Biochemist: The target, bacterial glutathione synthetase or a portion of it, reads: MIKLGIVMDPIAHINIKKDSSFAMLLEAQRRGYELHYMEMADLYLNNGEARARTRLLSVEQNYDKWYEFGSEQDIALADLNVVTDA

The starting nanobody reads: QVQLQESGGGLVQAGGSLRLSCAASERTSNFLDAGWYRQAPGKEREFVATIYSDGGTDYADSVKGRFTISRDNAKNTVYLQMNSLKPEDTAVYYCAAEKIEFIEFKLYWGQGTQVTVSS

Predicted structure:
């Protein structure tokens, strides 16, 4: 199970018609990756280890409801394939 | 730019073994997956084996039980152990690795290493 961590601006505020990060999340989900959503404020250090409070994320091409959060997790960034929304 | 360099190819007698190495220019933990493809003369490149970032593996049916893919993240290297080699395994073997860069899926290839299995 590939665990993809995405550090991005609030997903509630994106325009899914134009957002390239959203397109990437749809493809990652289609591949069966586990999506771990985080914002910059969720990142922290613990004894030199980079960690984050993440939420599992589901996405859908639906203009009225394009995302849903699952369980929250505290996870080491080393356990994720991390990407940032540039 | 990700660079992948294969080594370990050569000439081997049928029934023999070879170990291929693929050294990456960056941490292998950065890849979603890394693996091996091969291309025999006159044929299309075909999947051989892959290892995913979580350690899961996948193999082509033609190599299951004979080939083993592994990874050493400390050395940024992916290996293909090839046992019980057959003449039909003769091909150029290419290392490939996939990662996300700037929200795009990017696939990188090595230049290939020749494996020749004689009867």
């Amino acid at each position: 199970m590939i665990k993809l961590g995405i550090v991005m601006d609030p997903i509630a505020h994106i325009n899914i018609k134009k957002d390239s990060s959203f397109a990437m999340l749809l493809e990652a989900q289609r591949r069966g990756y586990e999506l771990h959503y985080m914002e910059m404020a969720d990142l922290y250090l613990n004894n030199g280890e980079a960690r984050a409070r993440t939420r599992l994320l589901s996405v859908e091409q639906n203009y009225d409801k394009w995302y849903e959060f699952g369980s929250e997790q505290d996870i080491a960034l080393a356990d994720l394939n991390v990407v940032t929304d540039a | 730019q990700v660079q992948l360099q294969e080594s370990g190819g050569g000439l081997v007698q049928a029934g023999g073994s070879l170990r291929l190495s693929c050294a990456a220019s960056e941490r292998t933990s950065n890849f979603l997956d890394a693996g091996w493809y091969r291309q025999a003369p006159g044929k299309e490149r075909e999947f051989v084996a892959t290892i995913y970032s979580d350690g899961g593996t996948d193999y082509a049916d033609s190599v299951k039980g004979r080939f083993t893919i592994s990874r050493d993240n400390a050395k940024n290297t992916v290996y293909l152990q090839m046992n019980s080699l057959k003449p039909e395994d003769t091909a150029v073997y290419y290392c490939a690795a996939e990662k996300i860069e700037f929200i795009e899926f990017k696939l990188y290839w090595g230049q290939g290493t020749q494996v020749t299995v004689s009867s």

Where do they meet?

Structural biologist: Numbering each chain sequentially, the binder's CDR3 loop covers the target's helical Met24 and Arg31 and strand residues Leu4 and Val83. CDR1 and CDR2 lie by target Met1, Ile2 and Asn81. The structures are modeled, so every binding effect is a prediction, not a measurement.

Biochemist: Each step changes the best design so far. How does the binder fare with glutamine in place of Phe31?

Structural biologist: It ranks lower. Phe31 hydrogen-bonds to target Asn81 through its backbone, which glutamine could also do, so that contact doesn't explain why the variant has no reliable placement.

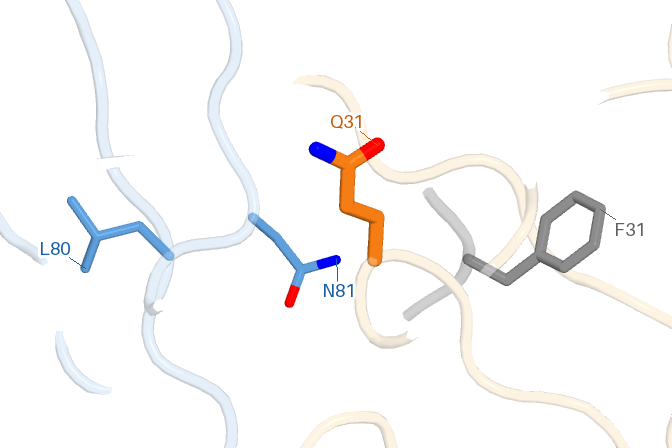
Glutamine (orange) in place of Phe31 (gray), overlaid on the earlier pose beside target Leu80 and Asn81 (blue). Here and below, any dashes link polar atoms that lie close in one sampled model; the text counts only contacts that most of the models share.

Biochemist: Glycine in place of Asn30, with glutamine in place of Phe105?

Structural biologist: The pair ranks lower, its pose uncertain. Asn30 only grazes target Asn81, whereas Phe105 rests against target Met24, Glu27, Ala28, Arg31 and Tyr33. Losing that ring is the likelier cause, though neither replacement is isolated.

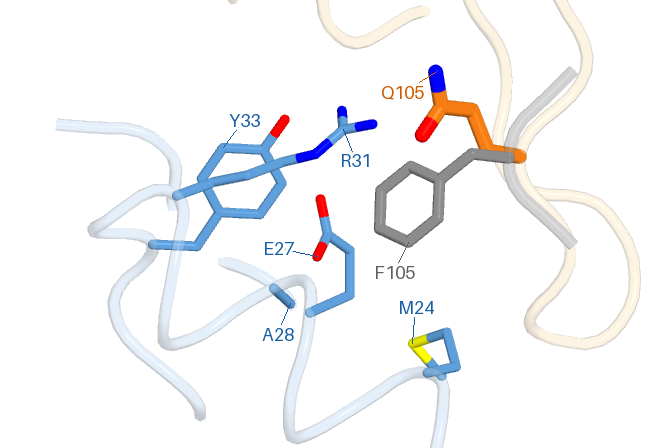
Glutamine in place of Phe105, overlaid on the earlier pose near target Met24 and Arg31.

Biochemist: Asparagine in place of Ile103, and leucine in place of Phe105?

Structural biologist: Lower too, with no dependable pose. Ile103 covers target Ser20, Ser21 and Met24, so both replacements may thin the nonpolar cover over that methionine.

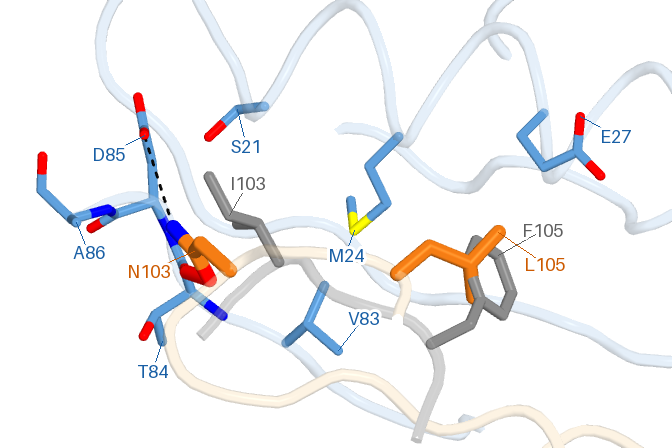
Asparagine and leucine in place of Ile103 and Phe105, with target Ser21, Met24 and Glu27.

Biochemist: What about isoleucine in place of Asp54?

Structural biologist: That ranks lower. Asp54 hydrogen-bonds to the backbone of target Met1, which a hydrocarbon side chain cannot do. That may be the cost, though the new contacts are uncertain.

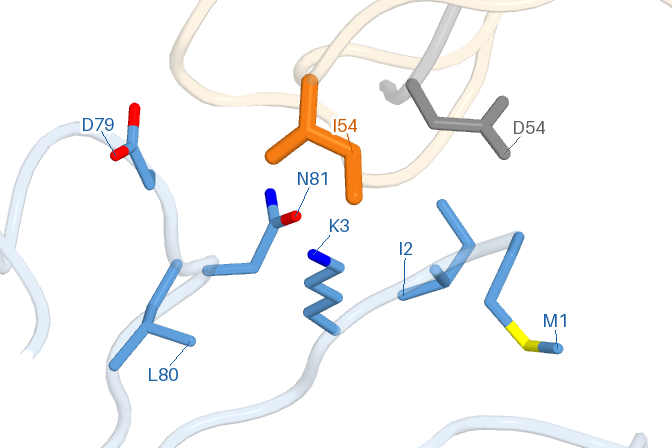
Isoleucine in place of Asp54, with target Met1, Ile2 and Asn81.

Biochemist: Aspartate in place of Leu32?

Structural biologist: It comes out lower and cannot be placed reliably. Leu32 nestles against target Ile2, Tyr33 and Asn81, where shielding a charge from water would probably be costly.

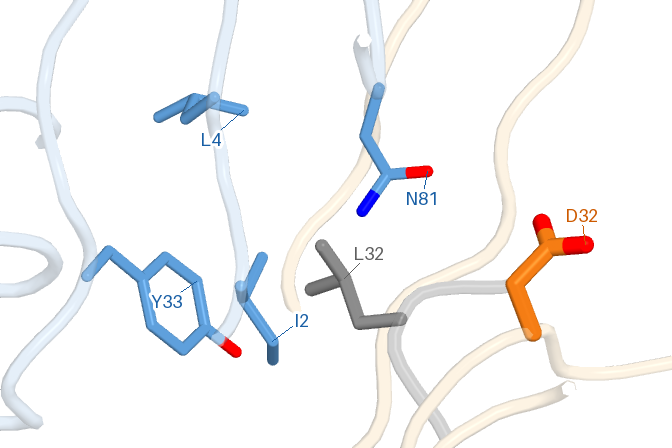
Aspartate in place of Leu32, with target Ile2, Tyr33 and Asn81.

Biochemist: And methionine in place of Asp54?

Structural biologist: Lower again, without a settled pose. Flexible methionine shares branched isoleucine's fate, suggesting that aspartate's polar bond matters more than nonpolar bulk.

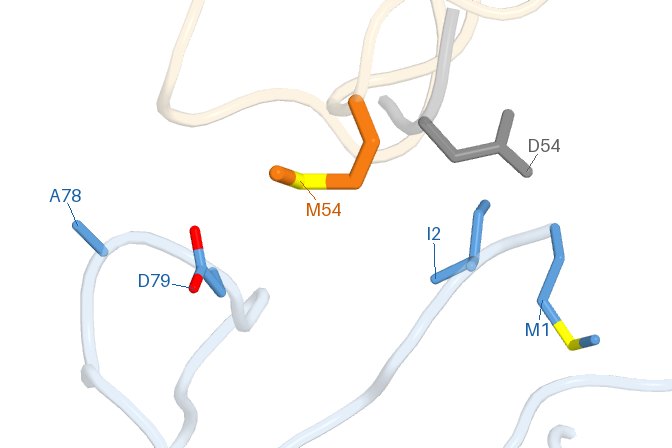
Methionine in place of Asp54, with target Met1 and Ile2.

Biochemist: What about lysine in place of Phe102?

Structural biologist: It ranks higher and is carried forward. Neither residue touches the target consistently, so the contacts don't explain the gain.

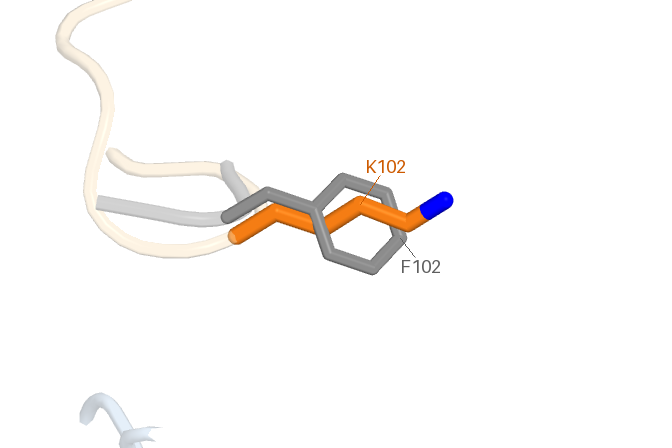
Lysine in place of Phe102, with no target residue close enough to draw.

Biochemist: Valine in place of Ile100, tryptophan in place of Ile103 and arginine in place of Phe105?

Structural biologist: Far lower, with the pose unresolved. Ile100 fits against target Leu4, Met24 and Val83, and all three original residues touch that methionine. Shrinking one, enlarging another and charging the third plausibly disrupts a shared hydrophobic cluster.

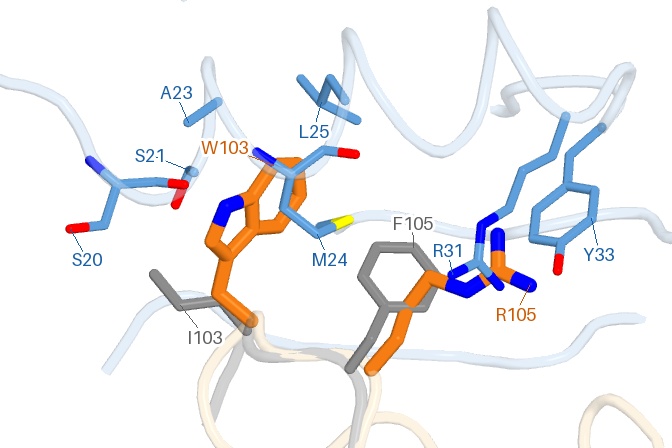
Tryptophan and arginine in place of Ile103 and Phe105, overlaid on the earlier pose near target Ser21, Met24 and Arg31.

Biochemist: Threonine in place of Leu32, plus aspartate in place of Phe105?

Structural biologist: This step ranks much lower and yields no trustworthy pose. Two hydrophobic interface residues become smaller and more polar, probably sacrificing close packing, but their shares can't be separated.

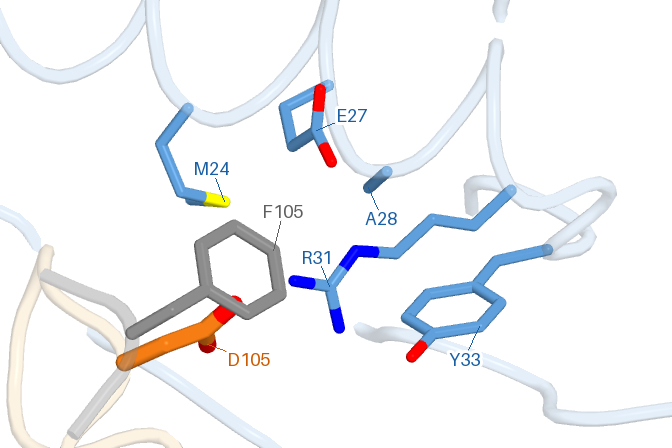
Aspartate in place of Phe105, overlaid on the earlier pose near target Met24, Glu27 and Arg31.

Biochemist: Glutamate in place of the binder's Asp33, and lysine in place of Tyr52?

Structural biologist: Together they rank higher, and both stay. Lys52 lies against target Ile2 as tyrosine does, while neither acid at binder position 33 makes a lasting contact. The contacts offer no clear reason.

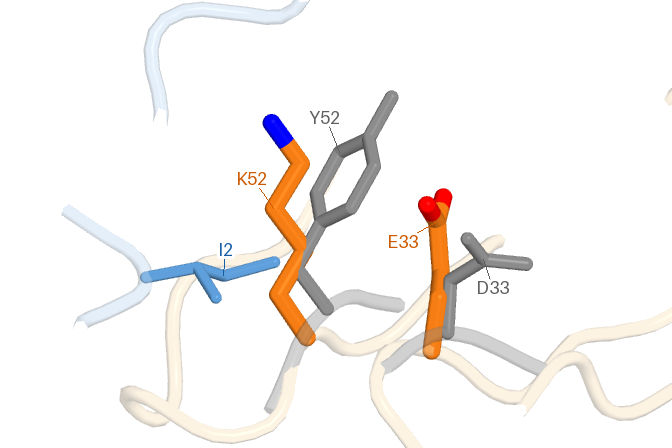
Lysine and glutamate in place of Tyr52 and Asp33, with target Ile2.

Biochemist: Leucine in place of Phe31, with phenylalanine in place of Glu98?

Structural biologist: That ranks far lower, its placement doubtful. Binder Phe31 now only brushes target Asn81, but Glu98 forms a salt bridge with target Arg31. Removing that charge pair is my main suspect.

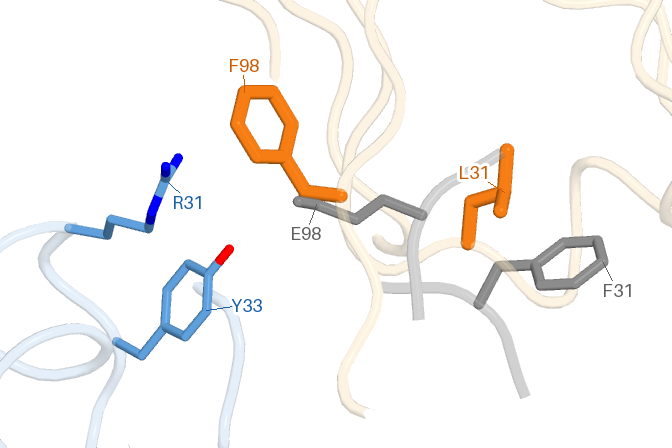
Phenylalanine and leucine in place of Glu98 and Phe31, with target Arg31 and Tyr33.

Biochemist: Leucine in place of Ile100?

Structural biologist: It ranks higher, becoming the best design so far. Leucine keeps target Leu4 and Met24 and trades Val83 for Val82 and Thr84. Binder Lys102 gains a backbone hydrogen bond to target Thr84, and binder Asp54 reaches target Ile2. The binder's Leu32 shifts from target Asn81 to Val82, and its Ser53 loses the hydrogen bond to that asparagine. Different branching may reseat the binder along this strand.

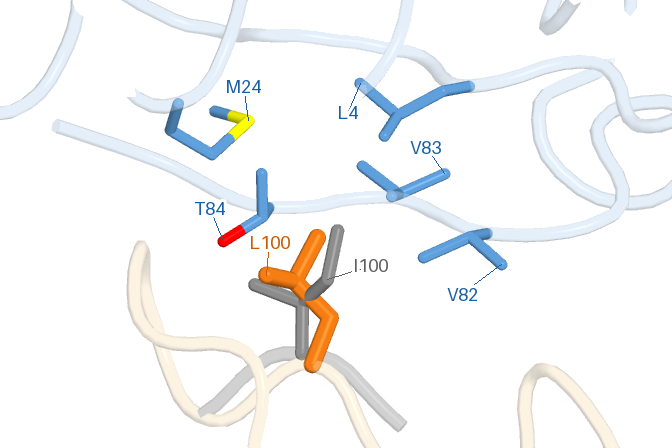
Leucine in place of Ile100, with target Leu4, Met24, Val82 and Thr84.

Biochemist: Tyrosine in place of Ser53, and glycine in place of both Asp54 and Glu98?

Structural biologist: Much lower, with no clear pose. The glycines remove the side chains bonding to target Met1 and Arg31, and tyrosine may crowd target Ile2, Asn81 and Val82, which serine just skims.

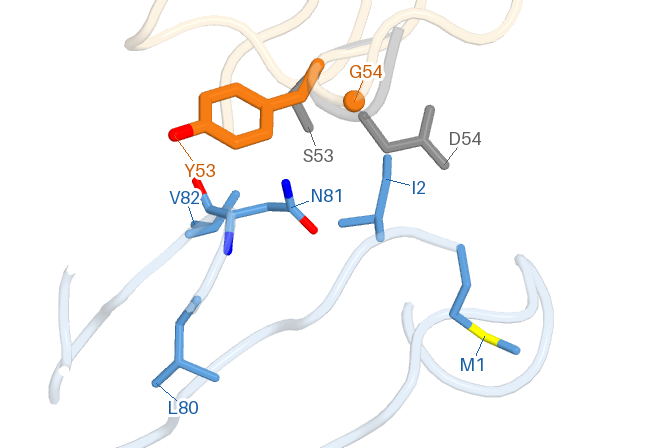
Tyrosine and glycine in place of Ser53 and Asp54, overlaid on the earlier pose near target Met1, Ile2 and Asn81.

Biochemist: Isoleucine in place of Leu32, with methionine in place of Ser53?

Structural biologist: The ranking falls sharply, and the pose is uncertain. Leu32 touches target Tyr33 and Val82. Isoleucine branches nearer the backbone and may fit poorly there, or methionine may be too long for serine's spot.

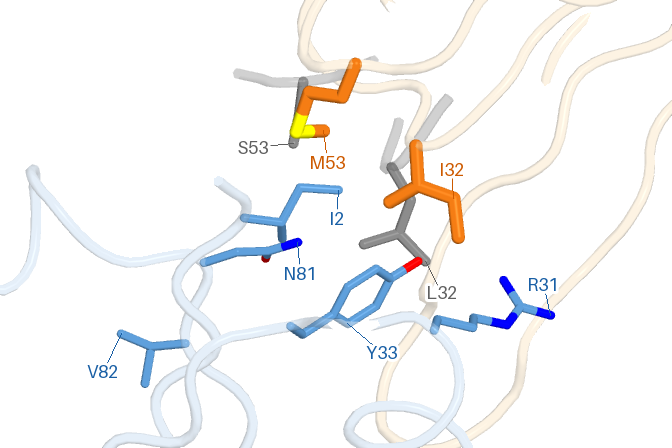
Isoleucine and methionine in place of Leu32 and Ser53, with target Ile2, Tyr33 and Val82.

Biochemist: Tyrosine in place of Lys102?

Structural biologist: It ranks far lower. Tyrosine hydrogen-bonds to target Asp85 but gives up lysine's backbone bond to target Thr84 and contact with Ala86. Binder Leu32, Ser53, Asp54 and Leu100 largely return to their earlier contacts. The ring may undo the seating that comes with Leu100.

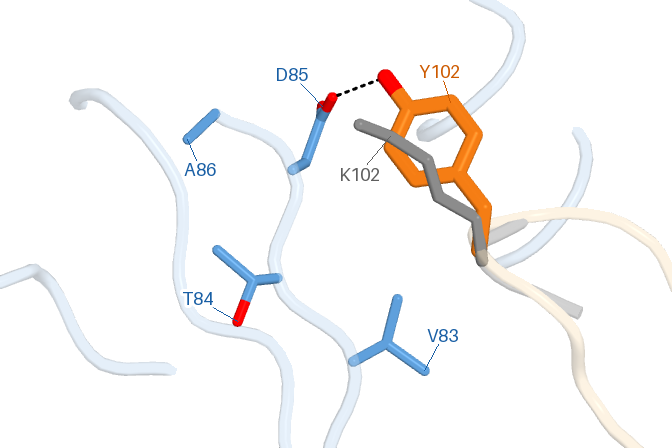
Tyrosine in place of Lys102, with target Thr84, Asp85 and Ala86.

Biochemist: Phenylalanine in place of Leu32, tyrosine in place of Lys102 and arginine in place of Phe105?

Structural biologist: Also far lower, and not reliably placed. The tyrosine is costly alone. Phenylalanine may additionally crowd target Tyr33, and arginine would put positive charge beside target Arg31.

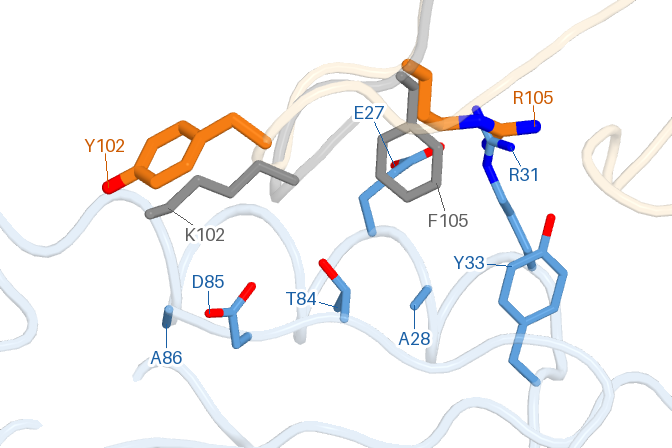
Arginine and tyrosine in place of Phe105 and Lys102, overlaid on the earlier pose near target Arg31 and Asp85.

Biochemist: Isoleucine in place of Leu100, histidine in place of Lys102 and phenylalanine in place of Ile103?

Structural biologist: This combination ranks higher and is kept. Ile100 regains target Val83, and binder Leu32 and Ser53 return to target Asn81. His102 touches only lightly, losing lysine's backbone bond. Phe103 keeps target Ser21 and Met24, leaves Ser20 and Ala86, and adds Ile6, Val83, Thr84 and Asp85. Its broad ring may drive the gain by spanning helix and strands, but no step isolates it.

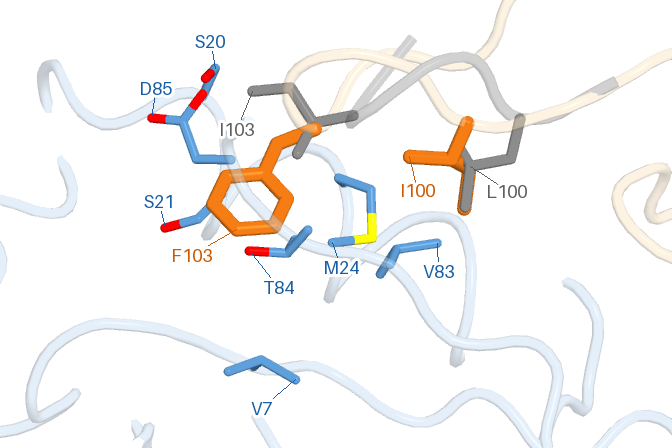
Phenylalanine and isoleucine in place of Ile103 and Leu100, with target Ser21, Met24 and Val83.

Biochemist: Which design is best overall?

Structural biologist: That one, ranking far higher than the start, with a confidently predicted interface. It differs from the start by Glu33, Lys52, His102 and Phe103: QVQLQESGGGLVQAGGSLRLSCAASERTSNFLEAGWYRQAPGKEREFVATIKSDGGTDYADSVKGRFTISRDNAKNTVYLQMNSLKPEDTAVYYCAAEKIEHFEFKLYWGQGTQVTVSS

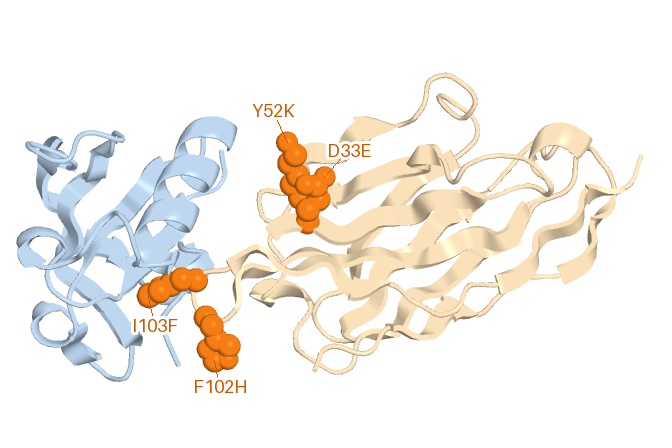
The final complex, with the target pale blue, the binder pale orange and side chains differing from the start as orange spheres.

Biochemist: So what does this target want from a binder?

Structural biologist: The predictions favor hydrophobic side chains around target Met24: isoleucine or leucine at binder position 100, depending on its neighbors, and phenylalanine at 103 and 105. They also favor binder Glu98 opposite target Arg31, Asp54 bonding to the target's Met1 backbone, leucine at 32 and a small serine at 53. Evidence for 53, 98, 103 and 105 comes only from combined replacements, as does support for Glu33, Lys52 and His102. Avoid aspartate at 32, nonpolar residues at 54, tyrosine at 102 alongside Leu100, and probably polar or charged residues at 105.